# Nanobody substitutions against FlaF

The target is the flagellar biosynthesis regulator FlaF from Elioraea.

Target sequence: MTLNHGFILSSPEAFASTAERLLAAGDDLVARSKAFGDQQALWGEVLAAIAASGDTLPSALRDDLLRLAALVLEDLEEVEPDLALHVTVNRAMRDGLGEG

Starting nanobody: QVQLVESGGGLVQAGDSLRLSCAASGRTTRDSTDGWFRQALGKEREFVAVILRRDDTTYYTDSVKGRFTISRDNAKNTVYLQMNSLKPEDTAVYYCARNLFSFPSGLRKPSWYAYWGQGTQVTVSS

Predicted starting complex, target first:
């Protein structure tokens, strides 16, 4: 789906590059910590954009994005975040959730 | 965090039936989806069927509607693909896949699935 309702704070490239940094980090603990920090900041921006959007987002899209952000941000609180989850979610955002 | 293992493939004749199983272990969410994809020799992986954990809604690619049925057994943590009236064009490696989120626009896209099995070969001879 294309996020073209005027509330996108981050470009599709930001989601894609964060996913690539997660993949590239491997077992490098510093790189991994930084990449997951970038993921947290990116998805915090998504929540902020949703909060700022008011009624400009269709309610179904707003709910989907909130559930997705919750999934991402809750997983980042785990001792071992699920890399495959974060990579696939970010690639979905790069490609637009409505491009089905 | 999620492991998927397909079984039940084989060589059958046109008109036969076959049931594929996908044994799953690990994480699910209320928005999880489980699907079957297939890849014929020399072609890209394509959507076959999907079942949503939230409400058991199913979707199928047009070429298999009425012949294939996806189902789930939560007690066994297993997803099935019942394939009836098989045709030579159904020949492919069949993969099960799981995603921990579901959006209608992405249910048919292989790139939206985080977890995949190793695949099981289905060959339908004429």
């Amino acid at each position: 789906m294309t996020l073209n309702h005027g509330f996108i704070l981050s470009s599709p490239e930001a989601f894609a590059s964060t996913a690539e940094r997660l993949l590239a980090a491997g077992d490098d603990l510093v790189a991994r910590s930084k990449a997951f920090g970038d993921q947290q900041a990116l998805w915090g921006e998504v929540l902020a954009a949703i909060a700022a959007s008011g009624d400009t987002l269709p309610s179904a899209l707003r709910d989907d994005l909130l559930r997705l952000a919750a999934l991402v941000l809750e997983d980042l609180e785990e001792v071992e975040p699920d890399l495959a989850l974060h990579v696939t979610v970010n690639r979905a955002m790069r490609d637009g959730l409505g491009e089905g | 965090q999620v492991q998927l293992v397909e079984s039940g493939g084989g060589l059958v004749q046109a008109g036969d039936s076959l049931r594929l199983s996908c044994a799953a272990s690990g994480r699910t969410t209320r928005d999880s989806t489980d699907g079957w994809f297939r890849q014929a020799l020399g072609k890209e992986r394509e959507f076959v069927a999907v079942i949503l954990r939230r409400d058991d809604t199913t979707y199928y690619t047009d070429s298999v509607k009425g012949r294939f049925t996806i189902s789930r057994d939560n007690a066994k943590n297993t997803v099935y693909l019942q394939m009836n009236s098989l045709k030579p064009e159904d020949t492919a490696v069949y993969y099960c896949a799981r995603n921990l989120f579901s959006f209608p626009s992405g249910l048919r896209k292989p790139s939206w699935y985080a977890y995949w099995g190793q695949g099981t070969q289905v060959t339908v001879s004429s």

All structures and binding effects here are computed rather than measured, and may be mistaken.

## A114→Y

Problem: The starting nanobody is the first reference, the design to beat. What does A114→Y in its CDR3 loop do?

Solution: The candidate scores far below the reference. A114 rests against target A84 and T88, whereas tyrosine yields no reliable pose. Its ring is probably too bulky for this spot on the helix.

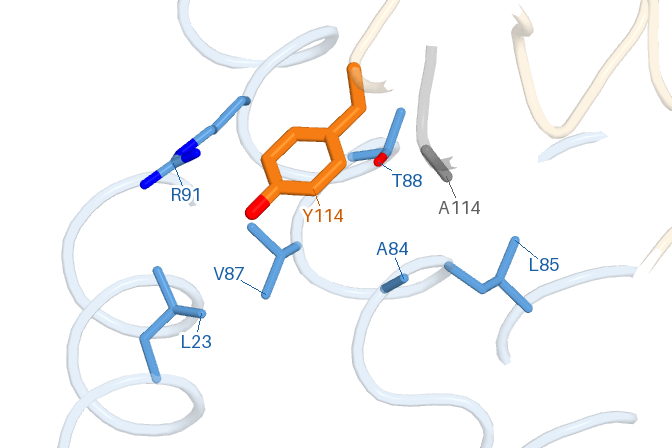
A114→Y near target A84 and T88, with the old side chain gray, the new one orange and target residues blue. The close-ups each come from a single predicted structure, whose polar contacts are dashed; the text counts only contacts that most of the models share.

## S105→I

Problem: How does S105→I in CDR3 fare?

Solution: Predicted binding is much weaker. Serine hydrogen-bonds to the backbone of target L97, which isoleucine's side chain cannot do. With no trustworthy pose for the candidate, however, the cause stays uncertain.

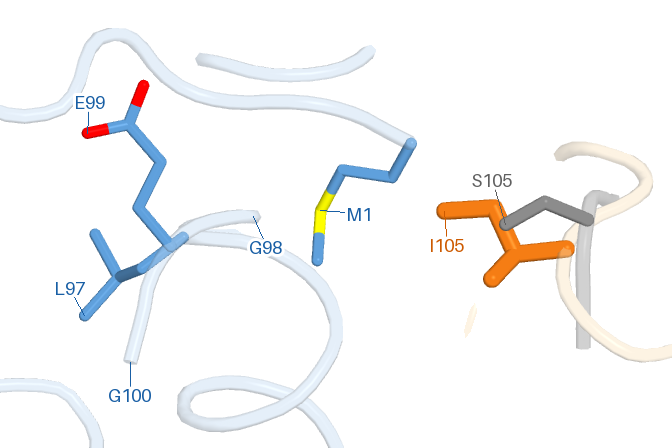
S105→I near target L97, G98 and E99.

## Y115→I

Problem: What follows from Y115→I in CDR3?

Solution: It underperforms badly in silico. Tyrosine lies against target D82 and hydrogen-bonds to it, while the candidate cannot be placed with confidence. Isoleucine lacks both ring and hydroxyl, and either may matter.

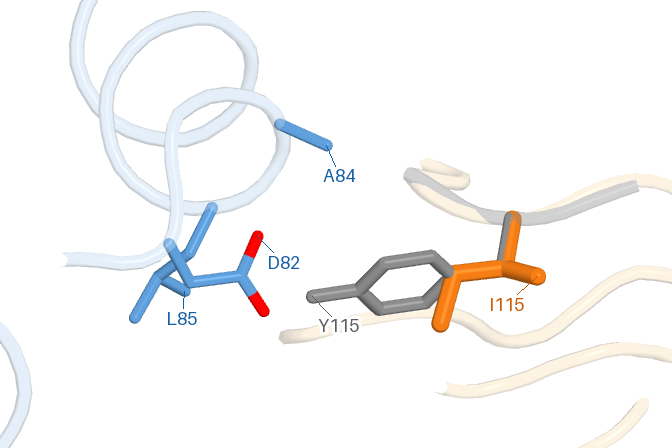
Y115→I, overlaid on the reference pose, near target D82.

## F101→P + F103→L + S105→R

Problem: How does CDR3 take F101→P + F103→L + S105→R?

Solution: The candidate scores far lower, with no dependable pose. In the reference, F101 contacts target L68, L71, V89 and A92, F103 contacts target D64, L68 and L97, and S105 bonds to that L97's backbone. Lost aromatic packing is plausible, but no substitution can be singled out.

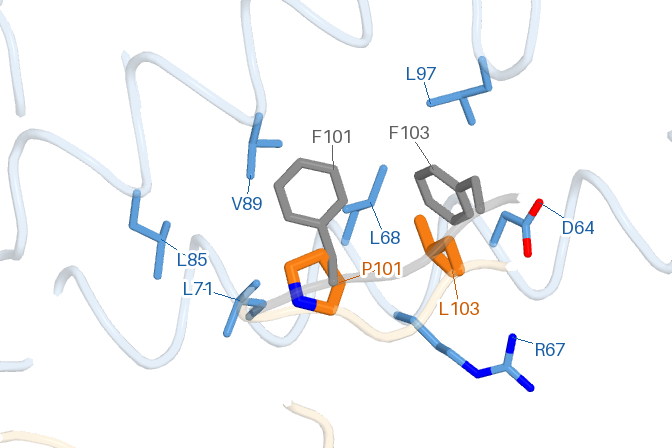
F101→P and F103→L near target D64, L68 and L71.

## A114→T

Problem: What happens with A114→T in CDR3?

Solution: It is predicted to bind more tightly and becomes the reference. Threonine keeps alanine's contacts with target A84 and T88, reaches target L85 and hydrogen-bonds to T88. Binder F101 also gains contact with L85. A small side chain bearing a methyl and a hydroxyl seems suited to this partly polar patch.

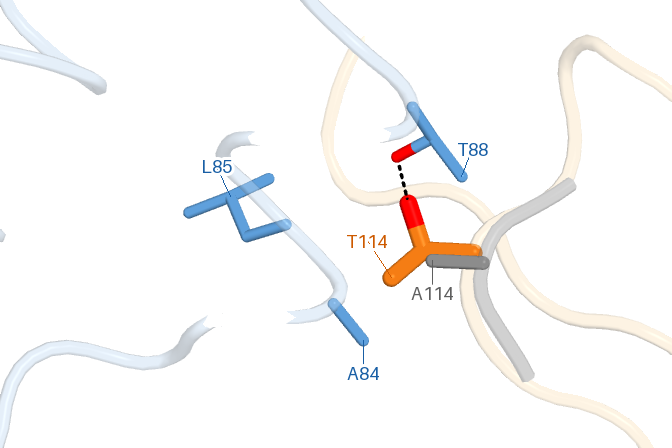
A114→T beside target A84, L85 and T88.

## D31→G + K109→R + W112→Y

Problem: Where does D31→G + K109→R + W112→Y, spanning CDR1 and CDR3, land?

Solution: It scores below the reference. Glycine gives up the salt bridge to target R67, and R109 finds no steady partner where lysine grazed target E99. Y112 keeps target A92 and hydrogen-bonds to target D95, but binder F101 and F103 lose some leucine packing. The losses may outweigh that bond.

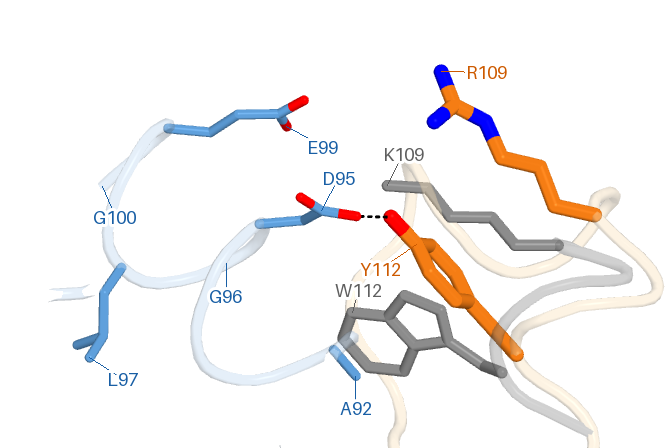
W112→Y and K109→R near target A92, D95 and E99.

## T33→V + F103→L + S105→K

Problem: What comes of T33→V + F103→L + S105→K, in the same two loops?

Solution: This candidate outperforms the reference in silico and replaces it. L103 touches target D64 and L68 as phenylalanine does, and binder positions 33 and 105 have no stable contact before or after. Binder L100 gains target L71, while binder F101 loses target A92. These contacts do not explain the gain.

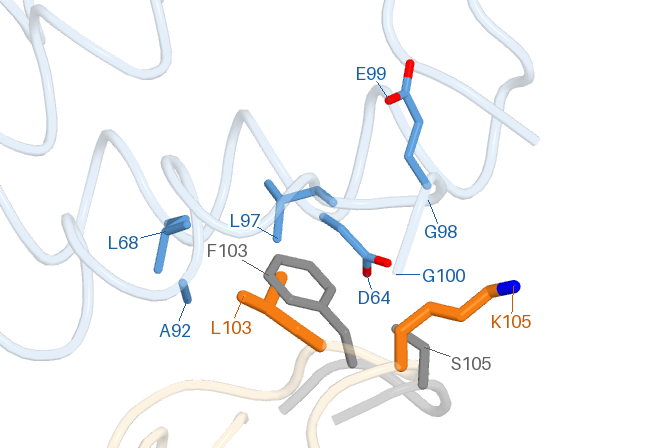
F103→L and S105→K near target D64, L68 and E99.

## L103→F + W112→L

Problem: How does L103→F + W112→L in CDR3 compare?

Solution: It scores above the reference and is carried forward. The restored F103 sits on target A92, D95 and G96, instead of D64 and L68. L112 lies against target R91 and A92, giving up tryptophan's packing and hydrogen bond with D95. Binder F101 gains target T88, and binder R30 meets target R67 despite their like charges. The smaller leucine may make room for F103, though neither substitution is tested alone.

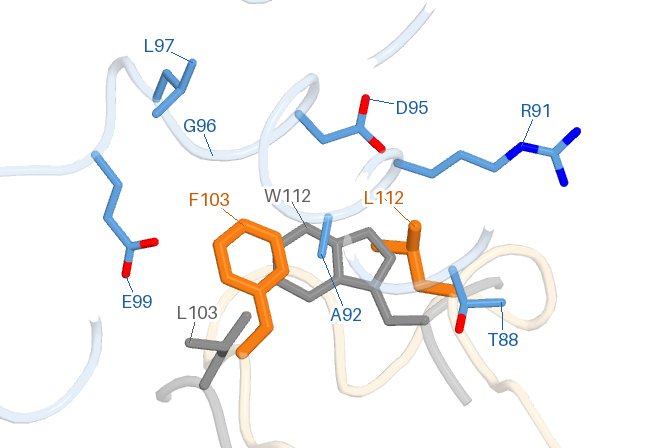
W112→L and L103→F near target R91, A92, D95 and G96.

## F101→L + S111→T + Y113→G

Problem: What does F101→L + S111→T + Y113→G do in CDR3?

Solution: Much weaker binding is predicted, and no convincing pose emerges. In the reference, F101 nestles among target L68, L71, L85, T88, V89 and A92, while S111 and Y113 only brush the target. The lost F101 ring is a suspect, although glycine could also loosen the loop.

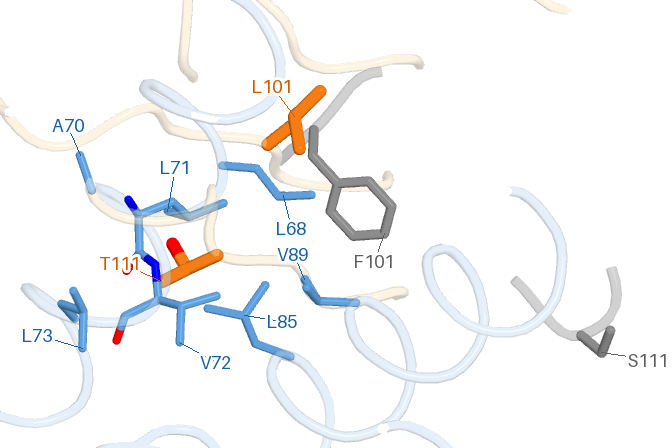
F101→L and S111→T, overlaid on the reference pose, with target L68, L71 and L85.

## T29→F + F101→V + L112→Q

Problem: How does T29→F + F101→V + L112→Q fare?

Solution: It falls far below the reference in silico. In CDR1, F29 turns a glancing contact with target L71 into packing. Q112 keeps target A92 and trades R91 for a hydrogen bond to D95. However, V101 retains only target L68, and binder F103 leaves target D95 and G96. Gains at the edge apparently cannot offset a poorly filled centre.

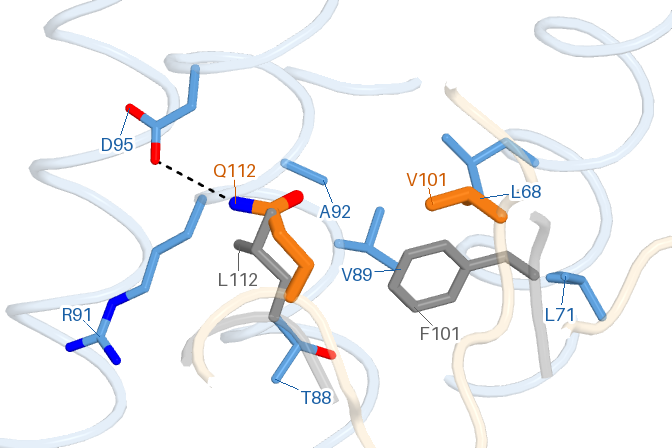
F101→V and L112→Q near target L68, A92 and D95.

## D31→Y + R54→S + S111→P

Problem: What about D31→Y + R54→S + S111→P, one substitution in each CDR?

Solution: The candidate scores far lower. Y31 still touches target R67 but cannot form aspartate's salt bridge, and S54 loses arginine's bridge to target D64. P111, like serine, hardly meets the target. The missing charge pairs are a likely cause.

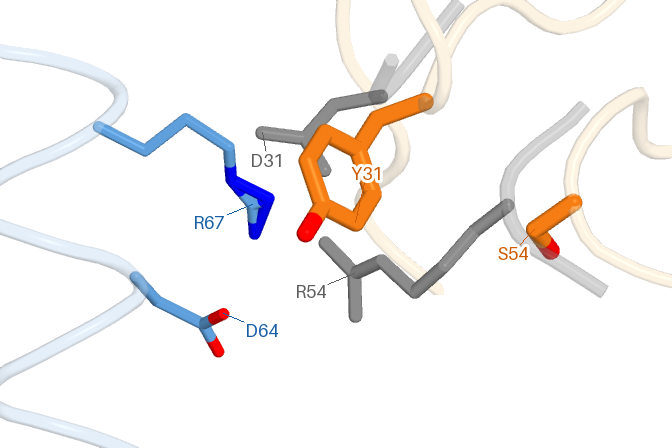
D31→Y and R54→S near target D64 and R67.

## F101→L

Problem: What does F101→L do by itself?

Solution: It is predicted to bind far more weakly. On the target, leucine keeps L68 and L71 and adds R67, but loses L85, T88, V89 and A92. The pose shifts, forming a salt bridge from binder K105 to target E99 and breaking the one from binder R54 to target D64. Hydrophobicity alone seems insufficient, with the ring needed to span both helices.

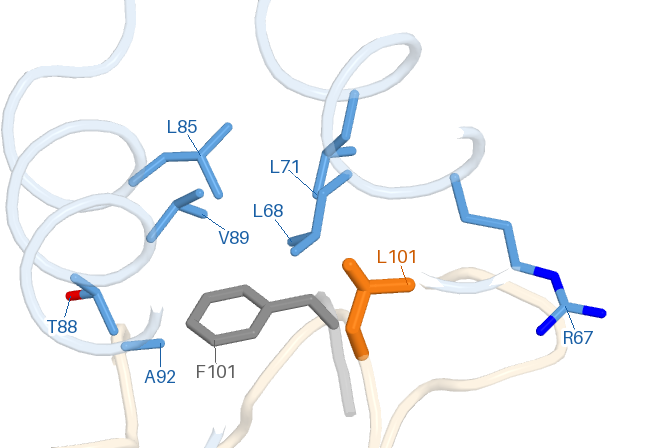
F101→L among target L68, L71, L85 and V89.

## D31→R + S111→P

Problem: Where does D31→R + S111→P land?

Solution: It underperforms heavily in silico. R31 pairs with target D64 but puts a positive charge beside target R67, aspartate's former partner, and binder R54 loses its own bridge to D64. P111 gains a backbone hydrogen bond to target R91. The disturbed charge pattern probably costs more than that bond returns.

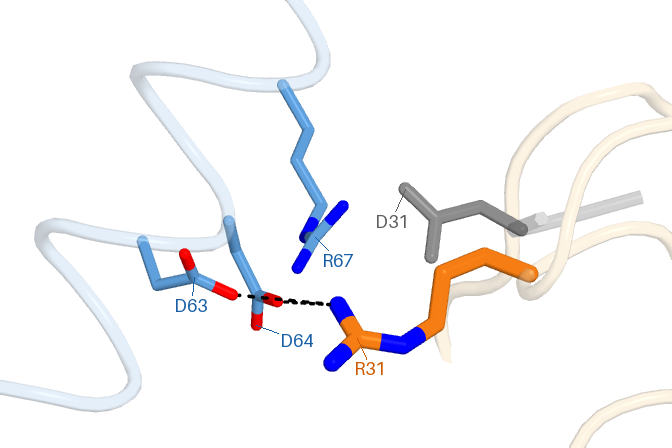
D31→R near target D63, D64 and R67.

## T114→G

Problem: What is the effect of T114→G?

Solution: Modelled binding is weaker. Glycine only skims target A84 and T88, losing threonine's hydrogen bond and its contact with target L85. This supports the idea that the site rewards a small side chain that fills it.

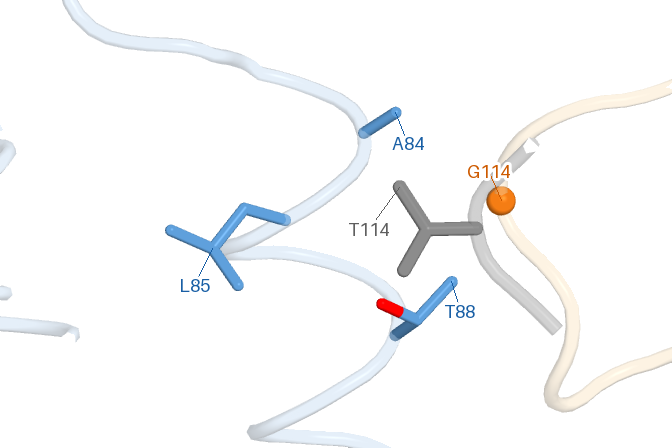
T114→G beside target A84, L85 and T88.

## R30→S + P104→R + T114→A

Problem: How does R30→S + P104→R + T114→A compare?

Solution: It scores below the reference. S30 removes both a like-charge approach and packing at target R67, while binder position 104 stays peripheral. A114 loses target L85 and the hydrogen bond to target T88, consistent with threonine's earlier advantage. Binder R54 also loses its salt bridge, so the cause may be shared.

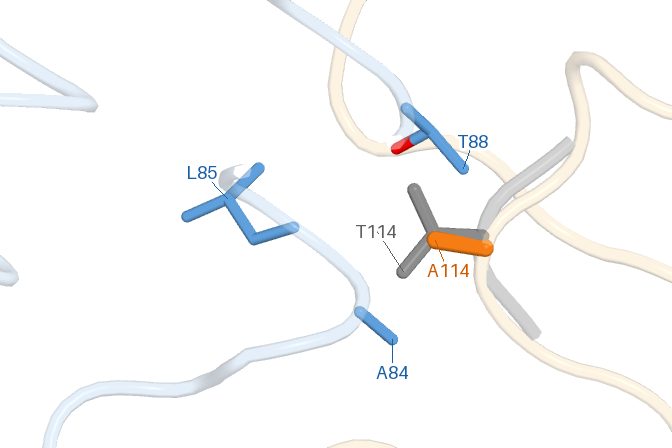
T114→A beside target A84, L85 and T88.

## P104→S + L112→A + Y115→L

Problem: What follows from P104→S + L112→A + Y115→L in CDR3?

Solution: Predicted binding drops sharply, leaving no credible pose. In the reference, P104 grazes target E99, L112 covers target R91 and A92, and Y115 bonds to target D82. Trimming the latter two side chains plausibly removes useful support.

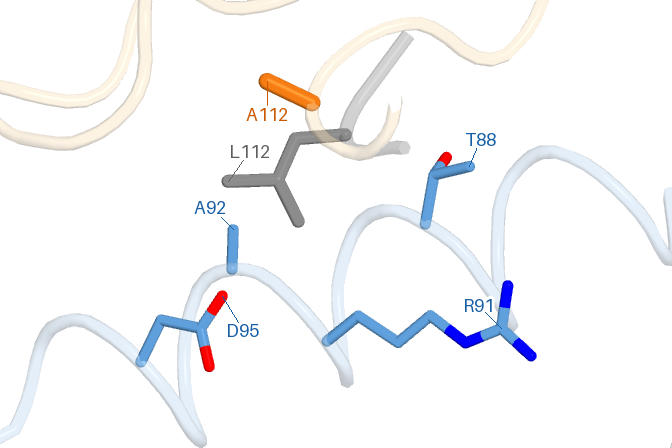
L112→A, overlaid on the reference pose, near target R91 and A92.

## R54→M + K109→N + Y115→N

Problem: What comes of R54→M + K109→N + Y115→N?

Solution: The candidate scores far below the reference, and its placement is uncertain. Neutral side chains cannot keep the salt bridges from R54 to target D64 and from K109 to target D95. Asparagine may also be too short to replace tyrosine at target D82. Any of these could contribute.

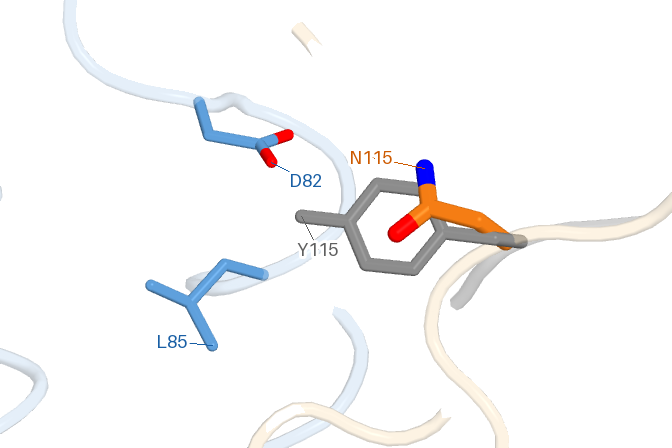
Y115→N near target D82 and L85.

## L112→W + T114→F + Y115→R

Problem: How does CDR3 take L112→W + T114→F + Y115→R?

Solution: It underperforms by a wide margin in silico, without a reliable pose. The hydroxyls that bond to target T88 and D82 are gone, and tryptophan adds bulk where leucine meets target R91 and A92. Crowding at binder position 114 would fit the earlier tyrosine result, but is not isolated here.

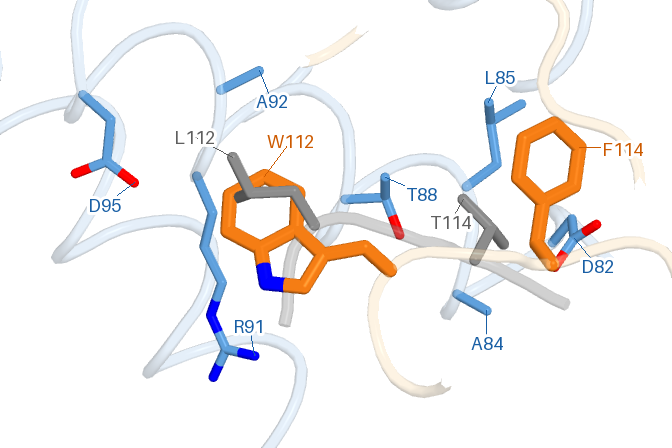
T114→F and L112→W near target A84, T88, R91 and A92.

## What FlaF wants from a binder

The best design carries T33→V + S105→K + W112→L + A114→T. It scores far above the start, with a moderately confident predicted interface.

Final sequence: QVQLVESGGGLVQAGDSLRLSCAASGRTTRDSVDGWFRQALGKEREFVAVILRRDDTTYYTDSVKGRFTISRDNAKNTVYLQMNSLKPEDTAVYYCARNLFSFPKGLRKPSLYTYWGQGTQVTVSS

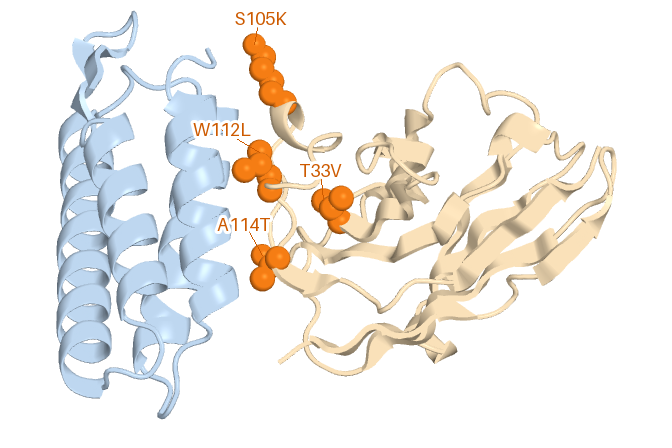
The final complex, with the target pale blue, the binder pale orange and side chains that differ from the start as orange spheres.

The predictions favor phenylalanine at binder position 101, spanning the hydrophobic surface from target L68 and L71 to L85, V89 and A92. They also favor a compact threonine at 114, bonded to target T88, and tyrosine at 115, bonded to target D82. Single substitutions support each choice.

Evidence from combined substitutions favors binder L112 together with F103 around target A92. It also supports complementary charges: binder D31 against target R67, binder R54 against target D64 and, more tentatively, binder K109 against target D95.

On the binder, the predictions argue against smaller side chains at 101, aromatics or glycine at 114, isoleucine at 105, replacing Y115, and removing or reversing the paired charges.